Nanobody mutations against an ArnR1-like winged helix-turn-helix domain

The starting design is a 117-residue nanobody, and it has no well-defined position on its target, an ArnR1-like winged helix-turn-helix domain-containing protein from Parvarchaeum. All structures and effects below come from a structural model and, though likely, have not been checked by experiment.

Target: MGFADSKKSINKLFLRDKPFLLLRTINESTQPVYATLLSKKIDCSYAYIVKLIKIMNKMDLIDFEVRDRKKIINLTQKGKKIFKILYELEH

Starting nanobody: QVQLAESGGGLVQPGGSLRLSCSASGGYDSVNTLGWYRQAPGKQRELVASIRRRDPDRTNYADSVKGRFTISRDNVEKRVYLEMNNLKPEDTAVYYCNAATFTDDYWGQGTQVTVSS

Residues are numbered sequentially along each chain, not by an antibody scheme. Every mutation is in the nanobody, in one of its binding loops, CDR1 to CDR3. Each mutant is made from and compared with the reference, the best design so far.

1. Q: What does N32->D do in CDR1? A: It is predicted to destabilize the complex. An amide becomes a similarly sized acid, but neither design settles on the target, so no contact explains the difference.

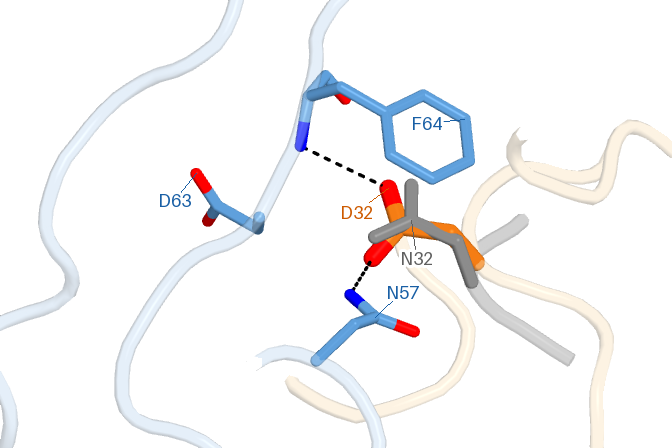
Close-up of N32->D with target N57, D63 and F64; in the close-ups, the old side chain is gray, the new one orange and the target's residues blue. Dashes in these pictures mark polar contacts in a single prediction; some don't hold up in repeat predictions, and the text doesn't count them.

2. Q: How does N32->V fare together with R58->G in CDR2? A: The predicted effect is negative. The pair removes a polar group and a positive charge. With the placement still uncertain, neither mutation can be singled out.

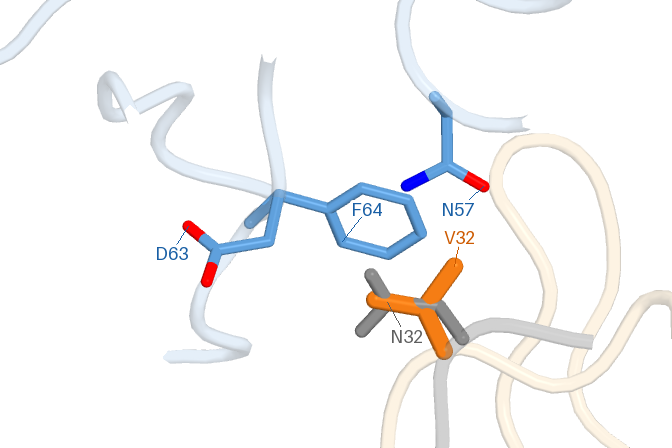
N32->V beside target N57, D63 and F64.

3. Q: What follows from reversing a CDR2 charge with R52->D? A: This is predicted to destabilize the complex. The nanobody has no reliable position before or after, so the cause cannot be read from contacts.

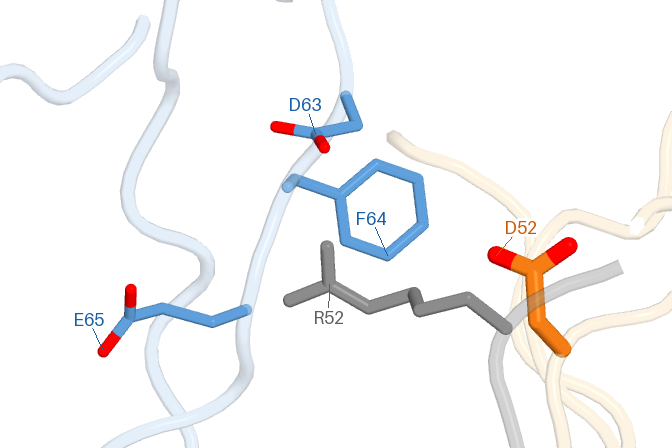
R52->D with target D63, F64 and E65.

4. Q: What if N32->V is paired with F102->L in CDR3? A: The predicted effect is negative. An amide and an aromatic ring give way to aliphatic side chains, and no defined interface emerges to show which matters. The starting design remains the reference.

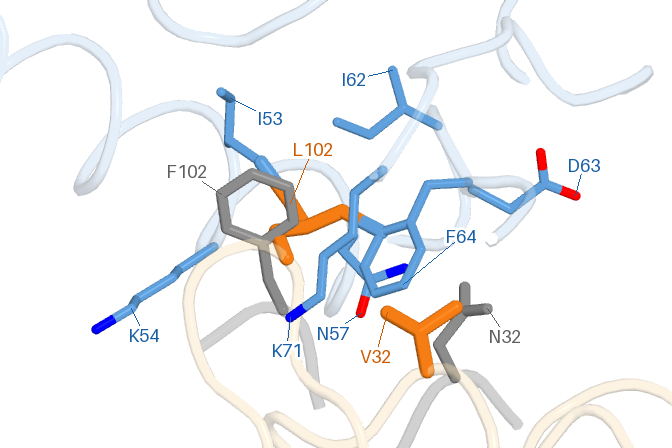
F102->L and N32->V among target residues including I53, N57, F64 and K71.

5. Q: What does A100->K do in CDR3? A: It is predicted to stabilize the complex, and this mutant becomes the reference. The nanobody now adopts a defined position, yet K100 only grazes target F64 and V66, too little to explain the gain. The lysine may act indirectly, through the loop's shape or by adding positive charge near the target's acidic residues.

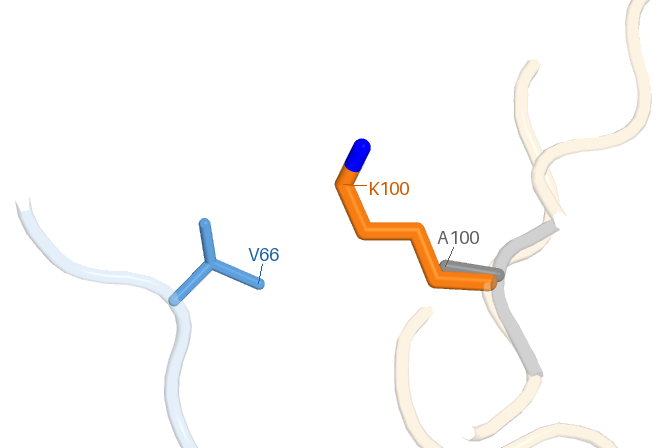
A100->K next to target V66.

6. Q: What is the effect of F102->I in CDR3? A: The predicted effect is strongly negative. In the reference, F102 nestles against target A35, V50, I53, F64, K71 and I73, and its backbone hydrogen-bonds to K71. With isoleucine, the defined position is lost. A smaller, branched side chain probably cannot fill this largely hydrophobic pocket as the flat ring does.

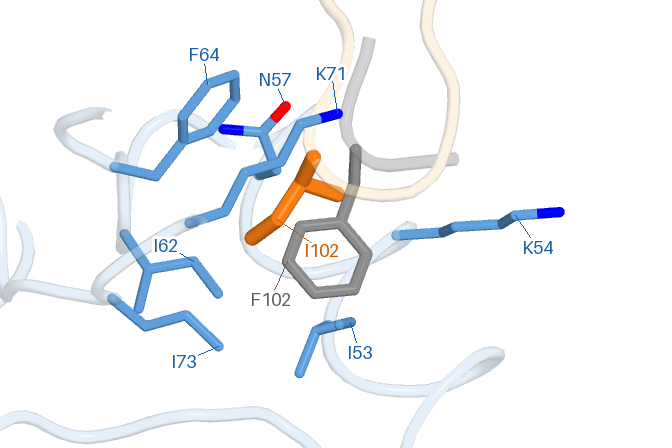
F102->I with target residues including I53, F64, K71 and I73.

7. Q: How do F102->W and T103->K fare together? A: They are predicted to destabilize the complex severely. F102 had occupied the pocket while T103 rested against target K54, and the mutant has no reliable placement. Tryptophan may be too bulky, or the new lysine may repel target K54; the pair cannot separate these possibilities.

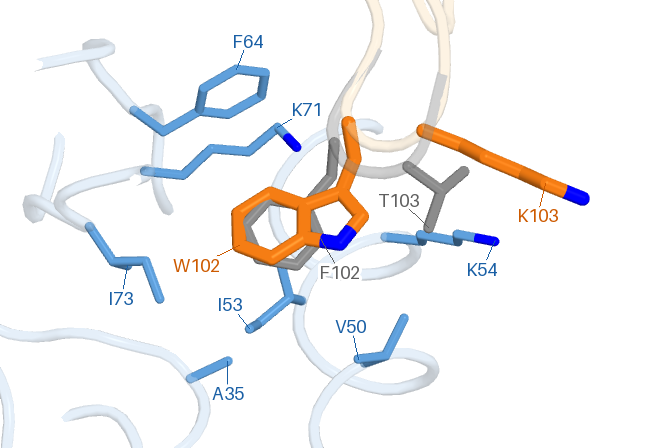
F102->W and T103->K with target residues including V50, I53, K54 and F64.

8. Q: What happens with D29->S in CDR1? A: The predicted effect is strongly negative. D29 only brushes target K58, yet with serine the nanobody no longer settles. So light a contact does not account for the size of the loss, though attraction between the acid and the lysine may contribute.

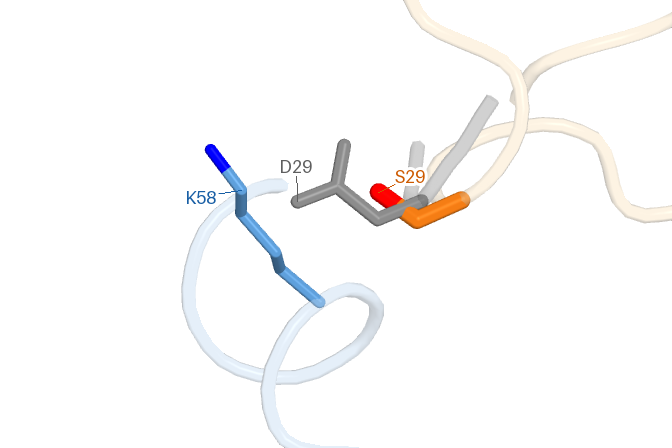
D29->S beside target K58.

9. Q: What comes of combining D29->E with R52->L? A: The pair is predicted to stabilize the complex and is carried forward with K100. The longer E29 keeps the negative charge and lies against target K58, which D29 hardly reached. R52 had salt bridges to target D63 and E65 and a hydrogen bond to the backbone of target F64; L52 simply leans on D63. Nanobody N32 and R54 now also pack against target D63, with R54 forming a salt bridge, while nanobody T101 loses its backbone hydrogen bond to target K71. This mutant alone cannot divide the credit.

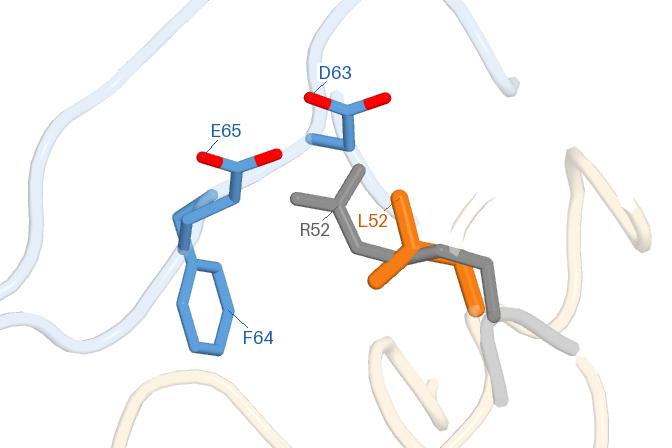
R52->L with target D63, F64 and E65.

10. Q: How does T33->I in CDR1 fare? A: It is predicted to destabilize the complex greatly. T33 skims target F64, whereas I33 presses on target F64, E65 and V66. New hydrogen bonds form to target N57 and D63, but nanobody E29 leaves target K58, nanobody N32 loses its bond to the backbone of target F64, and nanobody R58 loses its salt bridge to target D63. The extra bulk appears to shift the loops into a poorer fit.

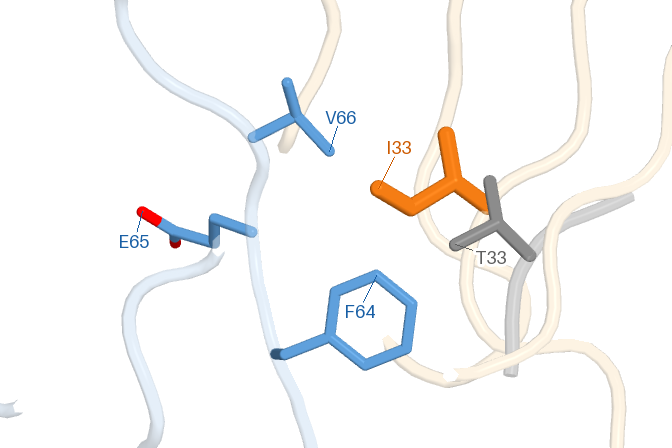
T33->I against target F64, E65 and V66.

11. Q: What does R58->M do in CDR2? A: The predicted effect is strongly negative. Nanobody R58 forms salt bridges with target D63 and E65 and lies along E65; with methionine, no clear binding position remains. Methionine is long but uncharged, which suggests that this acidic strand needs the positive charge.

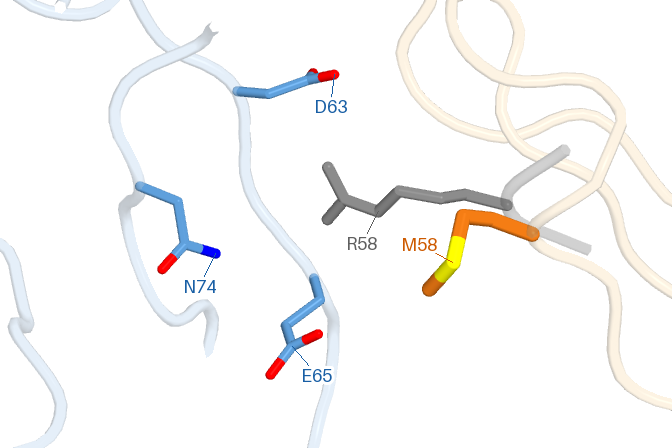
R58->M with target D63, E65 and N74.

12. Q: What about R58->H together with F102->G? A: A severe destabilization of the complex is predicted, and the placement becomes uncertain. Histidine is shorter than arginine and mostly neutral, a poor partner for target D63 and E65. Glycine leaves no side chain for the pocket around target I53 and F64. Either could be responsible.

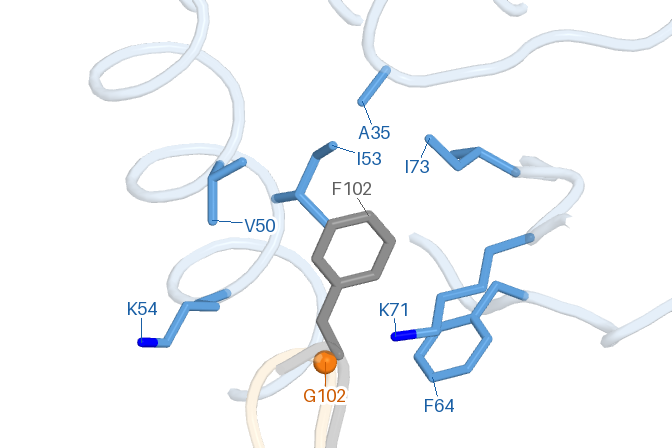
F102->G, laid onto the earlier design's pose, with target residues including V50, I53, F64 and I73.

13. Q: What happens when L52->R restores the original residue? A: The predicted effect is negative. Arginine replaces leucine's packing on target D63 with a salt bridge. Nanobody N32 and R54 lose their packing there, and R54 gives up its own salt bridge while gaining a hydrogen bond to the backbone of target K58. Since E29 is unchanged, this comparison shows that leucine itself helps, perhaps by leaving its neighbors room around target D63.

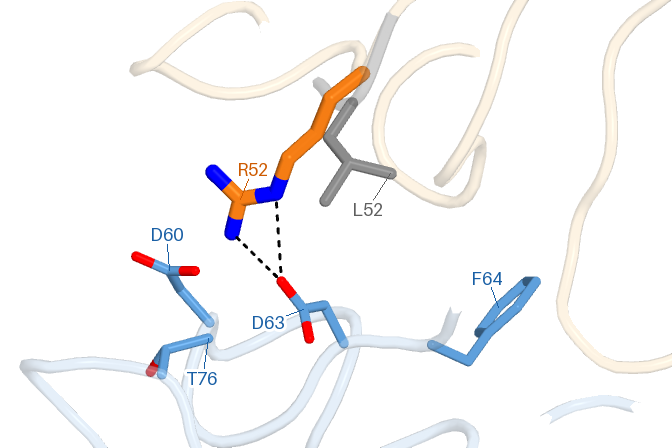
L52->R with target D60, D63, F64 and T76.

14. Q: How does F102->I fare in the reference carrying E29 and L52? A: It is predicted to destabilize the complex sharply. The ring had sat against target V50, I53, F64, K71 and I73, and without it the nanobody has no settled position. The CDR1 and CDR2 changes apparently cannot compensate.

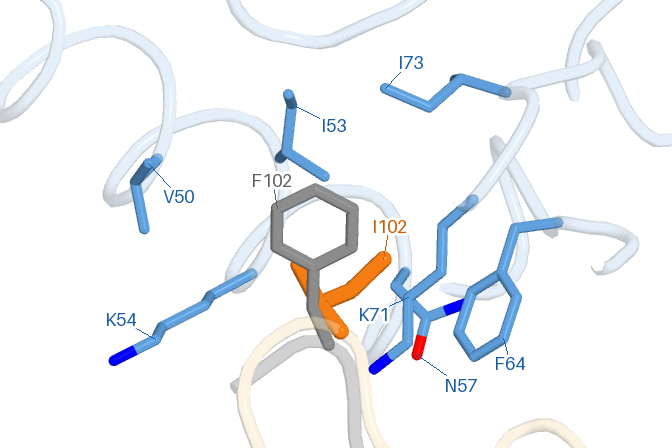
F102->I with target residues including V50, I53, F64 and K71.

15. Q: What is the effect of R54->Y in CDR2? A: The predicted effect is positive, and Y54 joins the reference. The arginine lay against target D63 and T76, with a salt bridge to D63. Tyrosine instead rests on the target's loop residues D60 and T76 and hydrogen-bonds to the backbone of target K78. A ring with a polar tip seems to suit this edge of the site, and nanobody R58 still pairs with target D63.

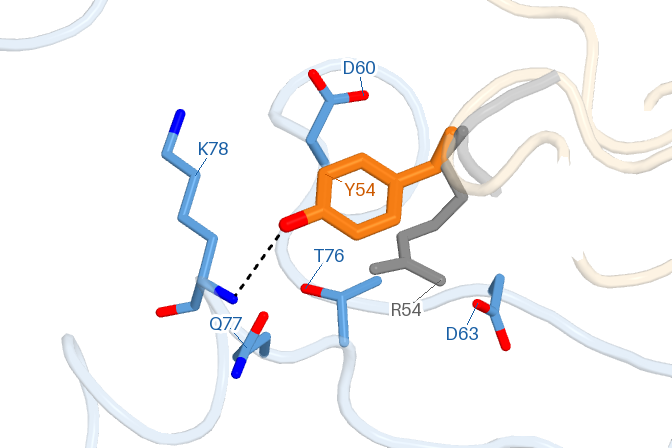
R54->Y with target D60, D63, T76, Q77 and K78.

16. Q: What do T33->I and L52->R do together? A: They are predicted to destabilize the complex markedly. I33 bears on target F64, which T33 only skimmed. R52 keeps leucine's packing on target D63 and adds a salt bridge there and a hydrogen bond to the backbone of target F64. Other hydrogen bonds appear, but nanobody N32 loses its packing on target D63 and its bond to the F64 backbone, and Y54 loses its bond to target K78. Each mutation was unfavorable alone, so both probably contribute.

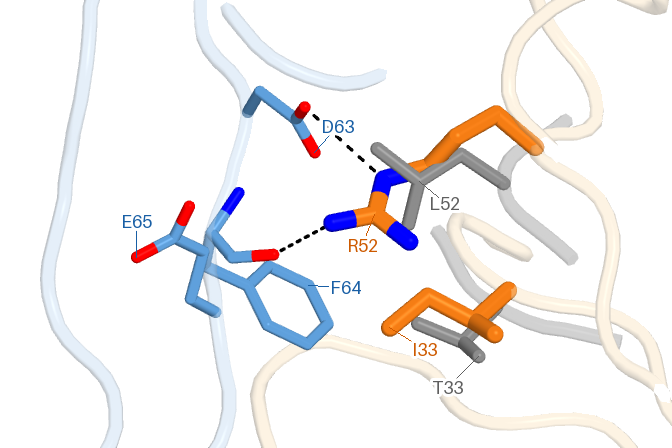
L52->R and T33->I with target D63, F64 and E65.

17. Q: What does F102->I do with Y54 present? A: The predicted effect is strongly negative. The ring's contacts, from target A35 and V50 across to K71 and I73, give way to an undefined placement. The same result in each background points to the pocket as an anchor for the whole interface.

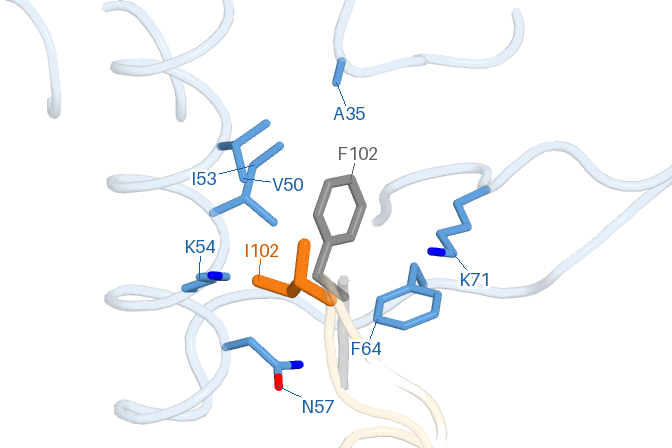
F102->I, laid onto the earlier design's pose, with target residues including A35, V50, I53 and F64.

18. Q: How does T33->I fare with P56->A in CDR2? A: The pair is predicted to destabilize the complex greatly, leaving no reliable binding position. T33 meets target F64 only lightly, and P56 has no lasting target contact. Isoleucine's earlier showing makes it a plausible cause, although losing proline could also loosen CDR2.

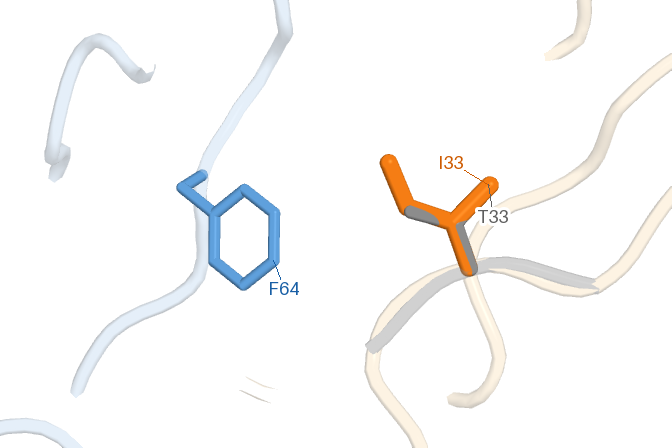
T33->I, laid onto the earlier design's pose, beside target F64.

The best design overall is mutant 15, which carries D29->E, R52->L, R54->Y and A100->K. It is predicted to form a far more stable complex than the starting design, with moderate confidence in the modelled interface.

Final nanobody: QVQLAESGGGLVQPGGSLRLSCSASGGYESVNTLGWYRQAPGKQRELVASILRYDPDRTNYADSVKGRFTISRDNVEKRVYLEMNNLKPEDTAVYYCNAKTFTDDYWGQGTQVTVSS

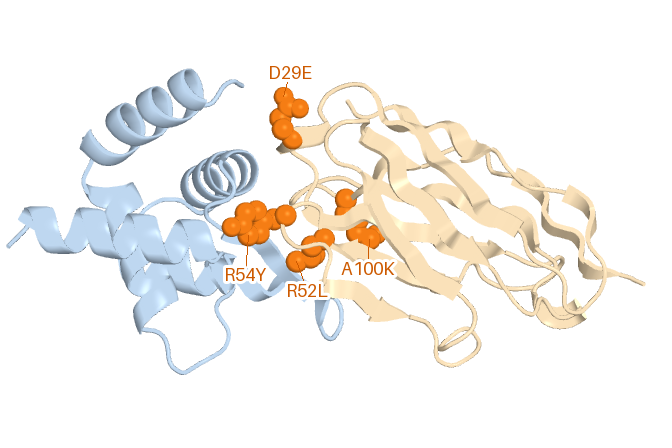
The whole final complex, with the target pale blue, the nanobody pale orange and side chains that differ from the start as orange spheres.

What does this target want from a binder? The predictions favor phenylalanine at nanobody position 102, filling the pocket formed by target A35, V50, I53, F64, K71 and I73, and arginine at position 58, facing target D63 and E65. Around these anchors they favor leucine at 52 against target D63, tyrosine at 54 reaching target D60, T76 and K78, and an acid at 29 near target K58. Lysine at 100 is also favored, although its contacts do not show why.

Original residues complete the modelled interface. Nanobody N32 hydrogen-bonds to target N57 and the F64 backbone, and nanobody T103 to target K54. Nanobody R53, never varied, pairs with target D60 and bonds to the backbone of target N57.

The predictions argue against replacing nanobody F102, removing the charge at position 29 or 58, placing aspartate at 32 or 52, or enlarging T33 to isoleucine. They also caution against judging a residue by its own contacts alone: at positions 52 and 54, the favored side chain is one that gives up a salt bridge.